# Mutating a nanobody against a nucleotidyl transferase domain

Our target is a polymerase nucleotidyl transferase domain-containing protein from Sphingomonadales.

Target sequence: MTRILEVFGFGSFFRGAKDAKDIDILLIHQSSDPASCRFAIECKAHFQHHLPNVDVVMLSKTEEAQKQFIAKSGALGLGTIASKDSRMQVSNMARLIIRRNEITTEVPSC

Starting nanobody, numbered sequentially along the chain: QVQLVESGGGLVQAGGSLRLSCAASGALSSLNTVTWFRQAPGKEREFVAAVDIGDGRLTYLPSVKGRFTISRDNAKNTVYLQMSSLKPEDTAVYYCGGLQLSPGGNGGLYDYWGQGTQVTVSS

Predicted complex (target, then binder):
Amino acid sequence: MTRILEVFGFGSFFRGAKDAKDIDILLIHQSSDPASCRFAIECKAHFQHHLPNVDVVMLSKTEEAQKQFIAKSGALGLGTIASKDSRMQVSNMARLIIRRNEITTEVPSC
Amino acid sequence: QVQLVESGGGLVQAGGSLRLSCAASGALSSLNTVTWFRQAPGKEREFVAAVDIGDGRLTYLPSVKGRFTISRDNAKNTVYLQMSSLKPEDTAVYYCGGLQLSPGGNGGLYDYWGQGTQVTVSS
Repeated sequence: MTRILEVFGFGSFFRGAKDAKDIDILLIHQSSDPASCRFAIECKAHFQHHLPNVDVVMLSKTEEAQKQFIAKSGALGLGTIASKDSRMQVSNMARLIIRRNEITTEVPSC
Repeated sequence: QVQLVESGGGLVQAGGSLRLSCAASGALSSLNTVTWFRQAPGKEREFVAAVDIGDGRLTYLPSVKGRFTISRDNAKNTVYLQMSSLKPEDTAVYYCGGLQLSPGGNGGLYDYWGQGTQVTVSS
């Protein structure tokens, strides 16, 4: 059975603050059964291994519907992690996150 | 890479409406999210609304929910912010931002920003 974990970024790092030290990650797991929770906990540990100073919030889909955390925090979707290849997918996502780049579109000049 | 250009700002009376556009030079499908932010003078940049490109999830700042609507037109490669029931406190420069996790040789997390469009709401 393949499980899916939704990954979001929130907090000042993902809102463009240049001096942000903490990386805030939200993981949404499909349900609150033990297997879904274990999958989310494993992915959290992999994110913590690859990202310095990461703070991870975990919620089930039901808990998110009740709390409205995404809306209240303005969390931005980063993609999903599938249980089949979760270690590689987390590693790949973490590697991209730590190579943060900012690009501003310049106003055309005369 | 992706360039984002905002347009549609202007001066409007309280209670009025405006539609902001965020035109992308590259495919919107290459982005993870497109987000509207705003910044009033002397204040920090504030999240307003976002669309997650993959699943279409929409997110709104609570104070604008019900008044503002974010949408996108894939054929025009554009994201819109429809603003209604505008209030003087909505006065700000509105920015369109894009977030992309780009794989490849020089892969990374890319934050794209437009130059902003002014919205002024008179009382």

Every structure and every change in binding we discuss is a computed prediction, and none is a measurement.

## Leu101Phe/Tyr112Leu

We begin in the binder's CDR3, where Leu101 rests against target Leu78 and Leu96, and Tyr112 against target Ile103. In summary, the predicted direction for binding is sharply downward. The variant has no reliable pose, so we cannot read new contacts. Phenylalanine may crowd a leucine-sized space, or the tyrosine ring may be missed.

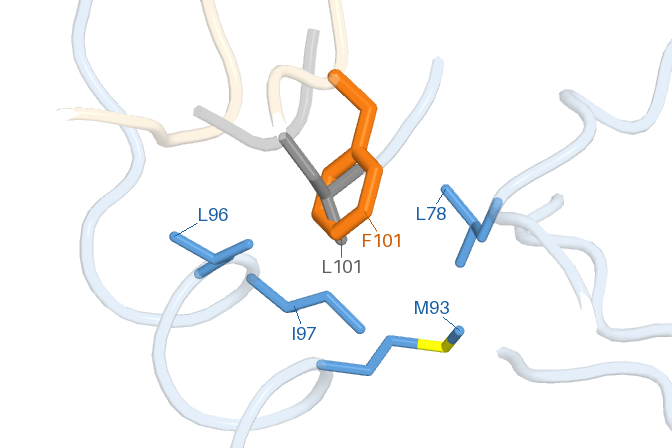
Leu101Phe near target Leu78, Met93, Leu96 and Ile97, with the old side chain gray, the new one orange and the target blue. The close-ups each come from a single predicted structure, whose polar contacts are dashed; the description keeps to bonds found in a majority of the models.

## Asp52Asn/Thr59Tyr

In CDR2, Asp52 grazes target Phe8 and Gly77, while Thr59 lies against target Ile70 and Ala71. What happens to predicted binding is that it falls a long way, and the complex becomes uncertain. Perhaps tyrosine is too large beside that target helix, but we cannot separate the two mutations.

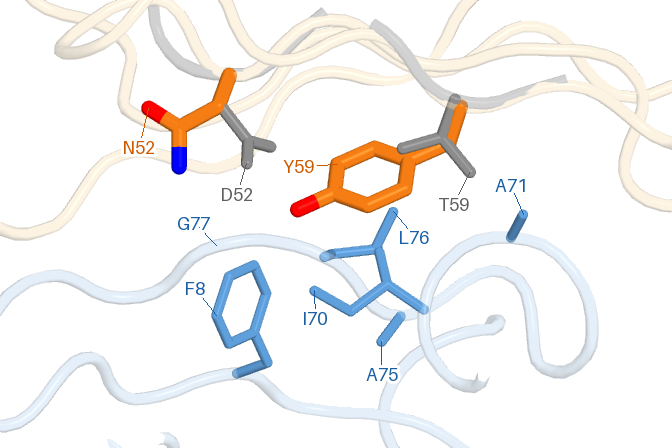
Thr59Tyr and Asp52Asn overlaid on the earlier pose, near target Phe8, Ile70, Ala71 and Gly77.

## Asn32Trp/Tyr110Leu

Asn32 in CDR1 only brushes target Gly77 and Leu78, and Tyr110 in CDR3 leans on target Asn101 and Ile103. There is reason to expect much weaker binding from this pair. Again no dependable pose emerges. Tryptophan may not fit against the target strand, and leucine may cover less of the target loop, so we keep the starting sequence.

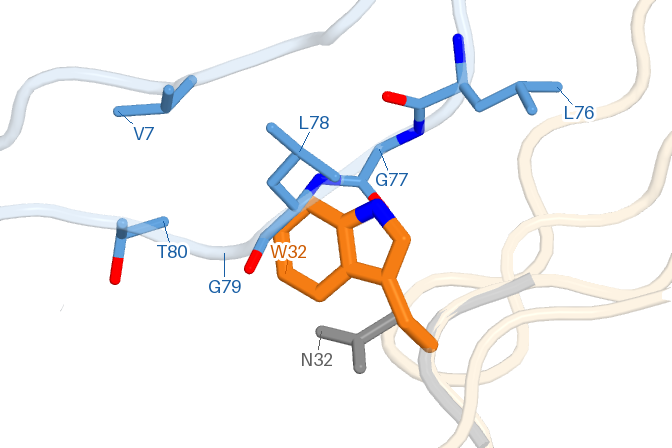
Asn32Trp overlaid on the earlier pose, near target Gly77, Leu78 and Thr80.

## Asp52Leu/Asp111Ile

Here two aspartates become hydrophobic. Asp52 has little hold on the target, whereas Asp111 in CDR3 forms a salt bridge with target Arg100, touches Glu102, and pairs its backbone with Asn101 and Ile103. Predicted binding improves greatly, and this becomes the parent sequence.

Leu52 now packs against target Phe8. Ile111 keeps the backbone pairing and nestles against target Phe14, Arg15 and Arg100. Burying a charge costs it its surrounding water, so hydrophobic side chains plausibly suit these aromatic neighbors better, even without the salt bridge. We cannot say which mutation contributes more.

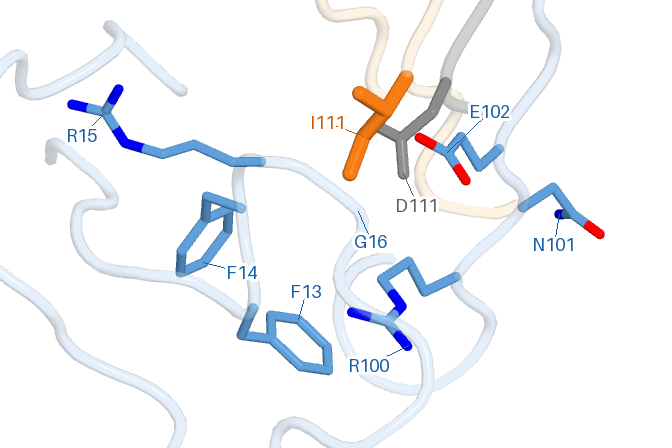
Asp111Ile near target Phe14, Arg15, Arg100 and Asn101.

## Leu99Ser/Ile111His

Leu99 in CDR3 contacts target Phe14, Leu76 and Leu78, and Ile111 shares that same Phe14. Relative to the parent sequence, this pair is likely to be very detrimental to binding. Ser99 hardly reaches target Leu76, while His111 keeps the backbone pairing and adds a hydrogen bond to the backbone of target Phe14. That bond probably cannot repay the lost hydrophobic packing.

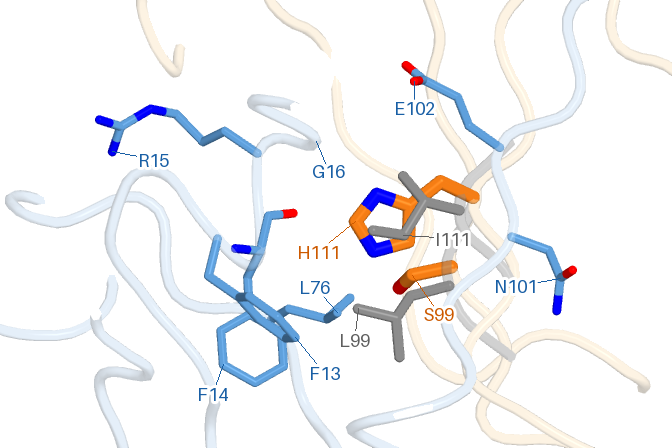
Ile111His and Leu99Ser near target Phe14, Arg15, Leu76 and Glu102.

## Asn32Leu/Gly107Gln

In the parent sequence, Asn32 hydrogen-bonds to the backbone of target Leu78, and the backbone of Gly107 in CDR3 bonds to target Arg99. The modelled variant looks like neither a better nor a worse binder. Leu32 packs on target Leu78, and Gln107 bonds to target Arg95 and touches Leu96. The new contacts seem to replace the old without profit, and we leave them behind.

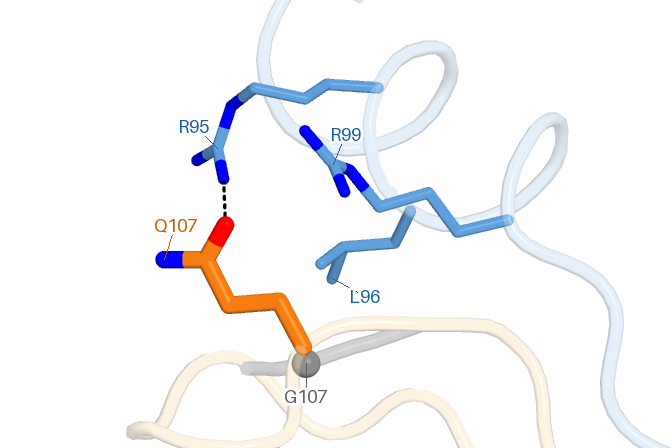
Gly107Gln near target Arg95, Leu96 and Arg99.

## Gly105Ala/Leu109Ile

Both positions are in CDR3. The Gly105 backbone bonds to target Arg99. Leu109 sits among target Phe13, Phe14, Ile97 and Arg100, pairing its backbone with Leu96, Arg99 and Asn101. In short, predicted binding heads steeply downward.

Ala105 loses its bond, while Ile109 keeps most contacts but lets go of target Phe13. These small differences hardly explain so large a drop. The loop may need a backbone shape that glycine allows at 105.

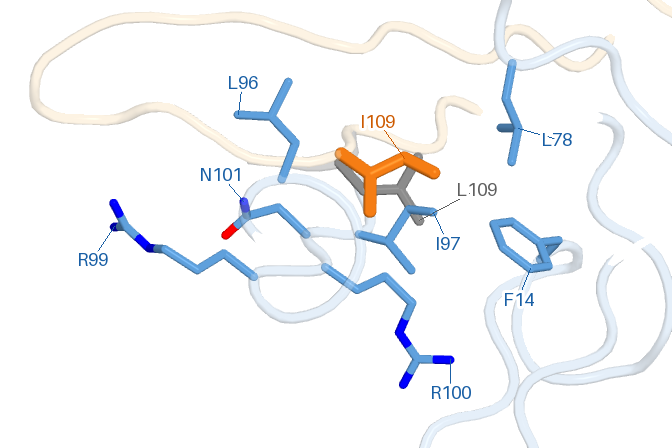
Leu109Ile near target Phe14, Leu96, Ile97 and Arg100.

## Asn106Ser/Leu109Ser

Asn106 in CDR3 just skims target Arg99, while Leu109 fills the hydrophobic site beside target Phe14 and Ile97. With serine at both, predicted binding goes far down, and no trustworthy pose remains. Leaving that site unfilled is a plausible cause, though Asn106 could also help shape the loop.

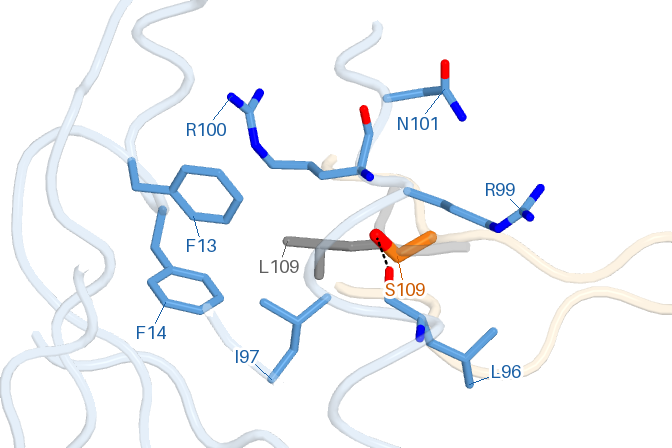
Leu109Ser near target Phe13, Phe14, Ile97 and Arg100.

## Gly54Ser/Asp55Ser

Back in CDR2, Gly54 has no lasting target contact, and Asp55 sits close to target Glu6, another negative charge. We have reason to expect stronger binding, and this variant becomes the parent sequence.

Ser54 hydrogen-bonds to target Thr80, and Ser55 to target Glu6. Turning a repulsion into a hydrogen bond is an attractive explanation, but either serine could be responsible.

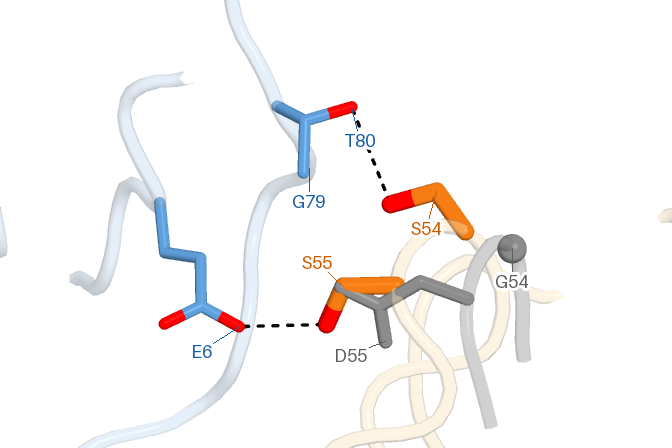
Asp55Ser and Gly54Ser near target Glu6, Gly79 and Thr80, with the old binder overlaid on the new pose.

## Leu52His/Arg57Thr

Leu52 now lies across target Glu6, Phe8, Gly77 and Gly79, and Arg57, also in CDR2, forms a salt bridge with that Glu6. Modelled binding deteriorates. His52 retains target Phe8 and bonds to the Gly77 backbone, but Thr57 makes no stable contact, and binder Ser54 and Ser55 lose their hydrogen bonds. The whole loop seems less well seated.

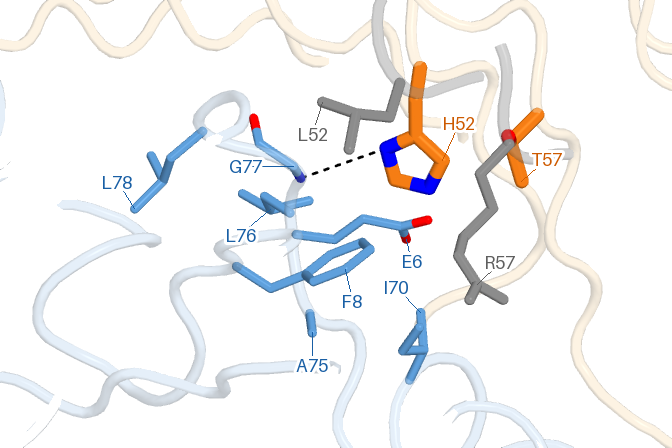
Leu52His and Arg57Thr near target Glu6, Phe8, Ile70 and Gly77.

## Ser102Ala

Ser102 in CDR3 makes only glancing contact with target Leu96. This mutation is likely neutral for binding, so the parent sequence stands. Alanine touches that leucine just as lightly, which suggests that the serine hydroxyl does little here.

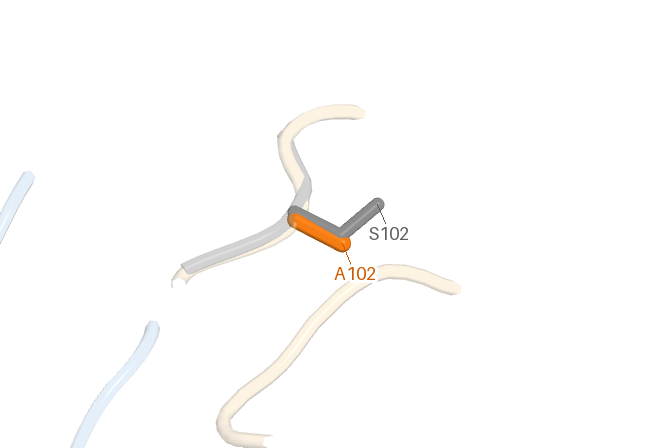
Ser102Ala, with no target residue close enough to draw.

## Thr33Ser

Thr33 in CDR1 presses against target Leu76 and Gly77. The variant looks like a better binder in the prediction, and we adopt it as the parent sequence.

Ser33 gives up target Leu76 but hydrogen-bonds to the Gly77 backbone, a bond the threonine lost when the CDR2 serines came in. Shedding a methyl group probably lets the hydroxyl approach the strand more comfortably. This mutation comes alone, so we can credit it.

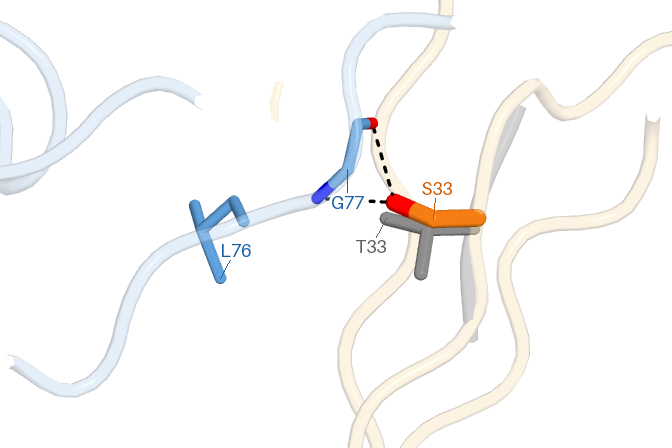
Thr33Ser near target Leu76 and Gly77.

## Leu52Asn/Leu109Thr

Two leucines turn polar: Leu52 over target Phe8 and the neighboring strand, and Leu109 against target Phe14, Ile97 and Arg100. The summary for predicted binding is downward. Asn52 holds only target Phe8. Thr109 preserves the backbone pairing and adds a bond to the backbone of target Leu96, but loses its packing. Reduced hydrophobic contact at either site could account for this.

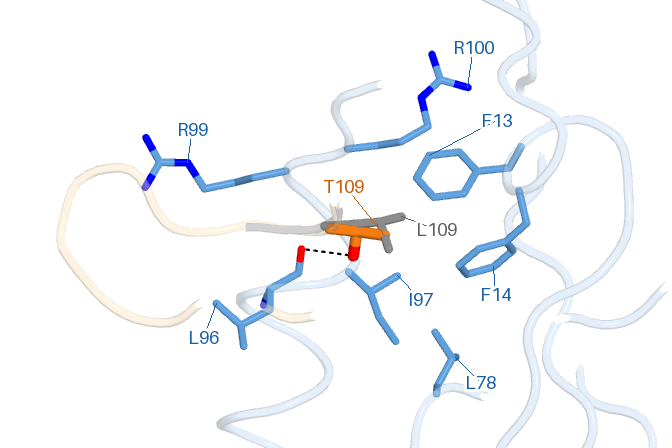
Leu109Thr near target Phe14, Leu96, Ile97 and Arg100.

## Ser33Gly/Leu52Ile

Ser33 bonds to target Gly77, and Leu52 covers that glycine along with target Glu6, Phe8 and Gly79. What we predict for binding is that it drops substantially. Gly33 has no hydroxyl to offer, Ile52 reaches only target Phe8 and Gly77, and binder Ser54 leaves target Thr80. Both the hydroxyl and leucine's particular shape may matter along this strand.

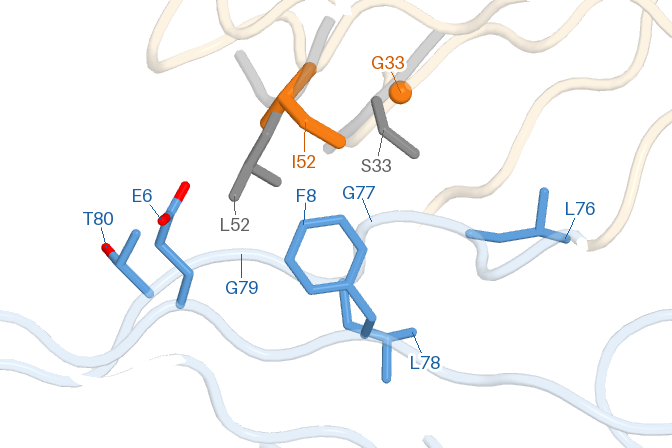
Leu52Ile and Ser33Gly near target Glu6, Phe8, Gly77 and Gly79.

## Arg57Ser/Asn106Pro

Arg57 is salt-bridged to target Glu6, and Asn106 scarcely meets target Arg99. There is reason to expect neither stronger nor weaker binding, so we keep the parent sequence. Ser57 hydrogen-bonds to target Glu6, and Pro106 stays at the margin. Apparently a neutral hydrogen bond can stand in for this salt bridge.

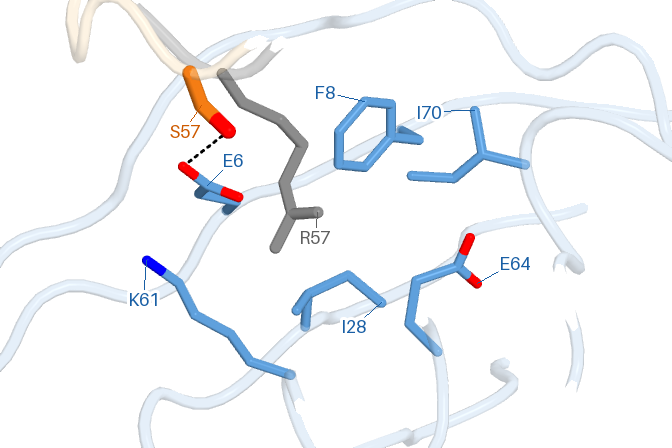
Arg57Ser near target Glu6, Phe8 and Ile70.

## Leu52Glu/Gly105Trp

Leu52 packs beside target Phe8 and Glu6, and Gly105 offers its backbone to target Arg99. Computed binding deteriorates severely. Glu52 makes only faint contact with target Phe8 and Gly77, and its charge may be unwelcome so near Glu6. Trp105 keeps the backbone bond but adds no packing, and could strain the loop.

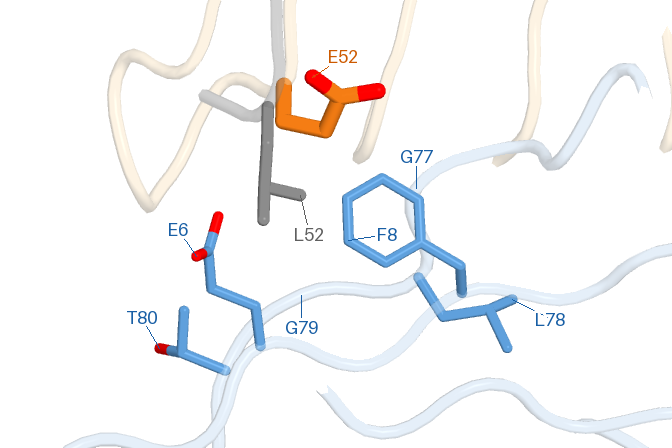
Leu52Glu near target Glu6, Phe8 and Gly77.

## Ser33Asn/Leu101Val

Ser33 bonds to the target Gly77 backbone, while Leu101 spans target Leu78, Met93 and Leu96. This pair is likely detrimental to binding. Asn33 keeps the bond and touches target Leu76, but the shorter Val101 no longer reaches target Met93. An underfilled hydrophobic patch is one reading, and crowding by asparagine is another.

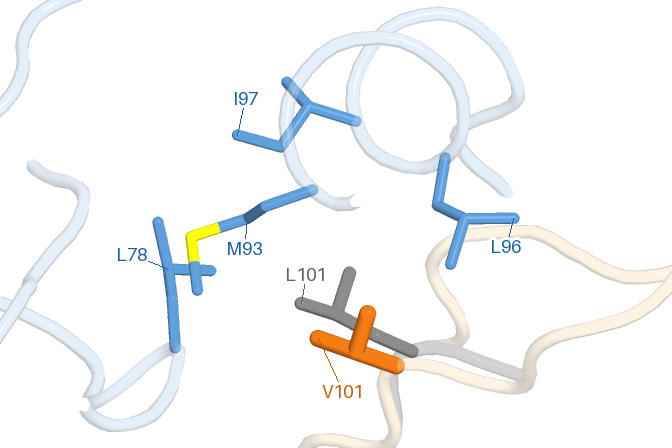
Leu101Val near target Leu78, Met93, Leu96 and Ile97.

## Ser55Thr/Leu109Lys

Ser55 hydrogen-bonds to target Glu6, and Leu109 supplies both packing and backbone pairing around target Ile97 and Arg100. The modelled variant looks no better and no worse a binder, and we do not carry it forward.

Thr55 keeps the bond, yet Lys109 has no persistent target contact. Instead, binder Tyr110 moves onto target Phe14 and bonds to the Ile97 backbone, while binder Pro103 bonds to target Arg99. CDR3 seems to rearrange and compensate, so leucine at 109 is not indispensable.

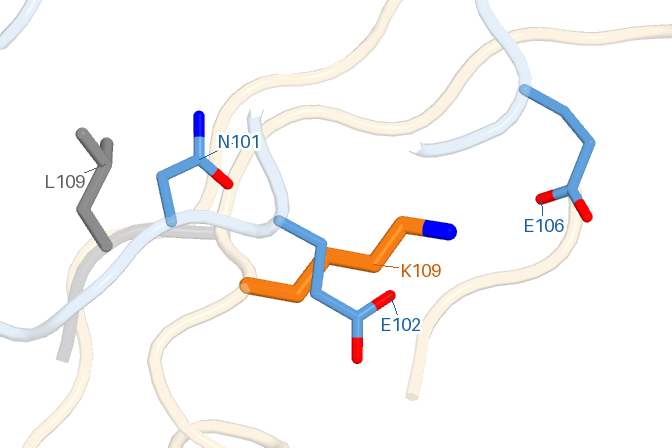
Leu109Lys near target Asn101, Glu102 and Glu106, with the old binder overlaid on the new pose.

## The resulting nanobody

Our best design carries Thr33Ser/Asp52Leu/Gly54Ser/Asp55Ser/Asp111Ile. It is predicted to bind far better than the start, with a confidently modelled interface.

Its sequence: QVQLVESGGGLVQAGGSLRLSCAASGALSSLNSVTWFRQAPGKEREFVAAVLISSGRLTYLPSVKGRFTISRDNAKNTVYLQMSSLKPEDTAVYYCGGLQLSPGGNGGLYIYWGQGTQVTVSS

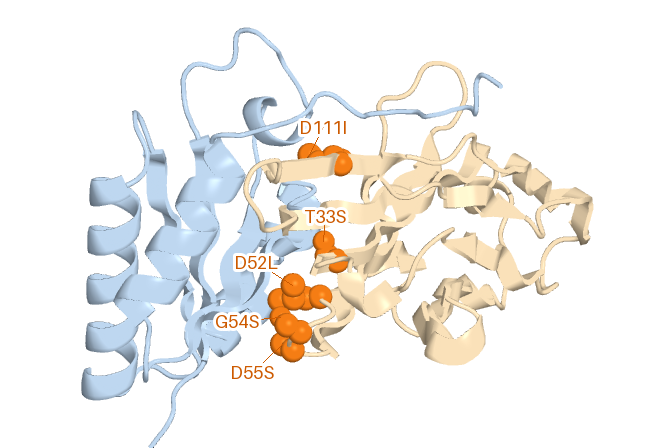
The whole final complex, with the target pale blue, the binder pale orange and side chains that differ from the start as orange spheres.

## What this target wants

The predictions favor hydrophobic side chains of moderate size across the interface: binder Leu52 on target Phe8, Leu99 on target Leu76 and Leu78, Leu101 on target Leu78, Met93 and Leu96, and Ile111 on target Phe14 and Leu76. Binder Leu109 covers target Phe14 and Ile97 and pairs with the target backbone, although Tyr110 can apparently take over part of that role.

Along the target's strands, they favor small hydroxyl side chains: binder Ser33 for the Gly77 backbone, Ser54 for Thr80, and serine or threonine at 55 for Glu6. Arginine or serine at binder 57 also suits that glutamate, and binder positions 102, 106 and 107 appear to tolerate some change.

They argue against acidic residues at binder 52 and 55, near target Glu6, and against shrinking the leucines at 99 and 101. They also discourage replacing Gly105 or putting large aromatics at 32, 59 and 101. These warnings all come from paired mutations, so we should hold each one loosely.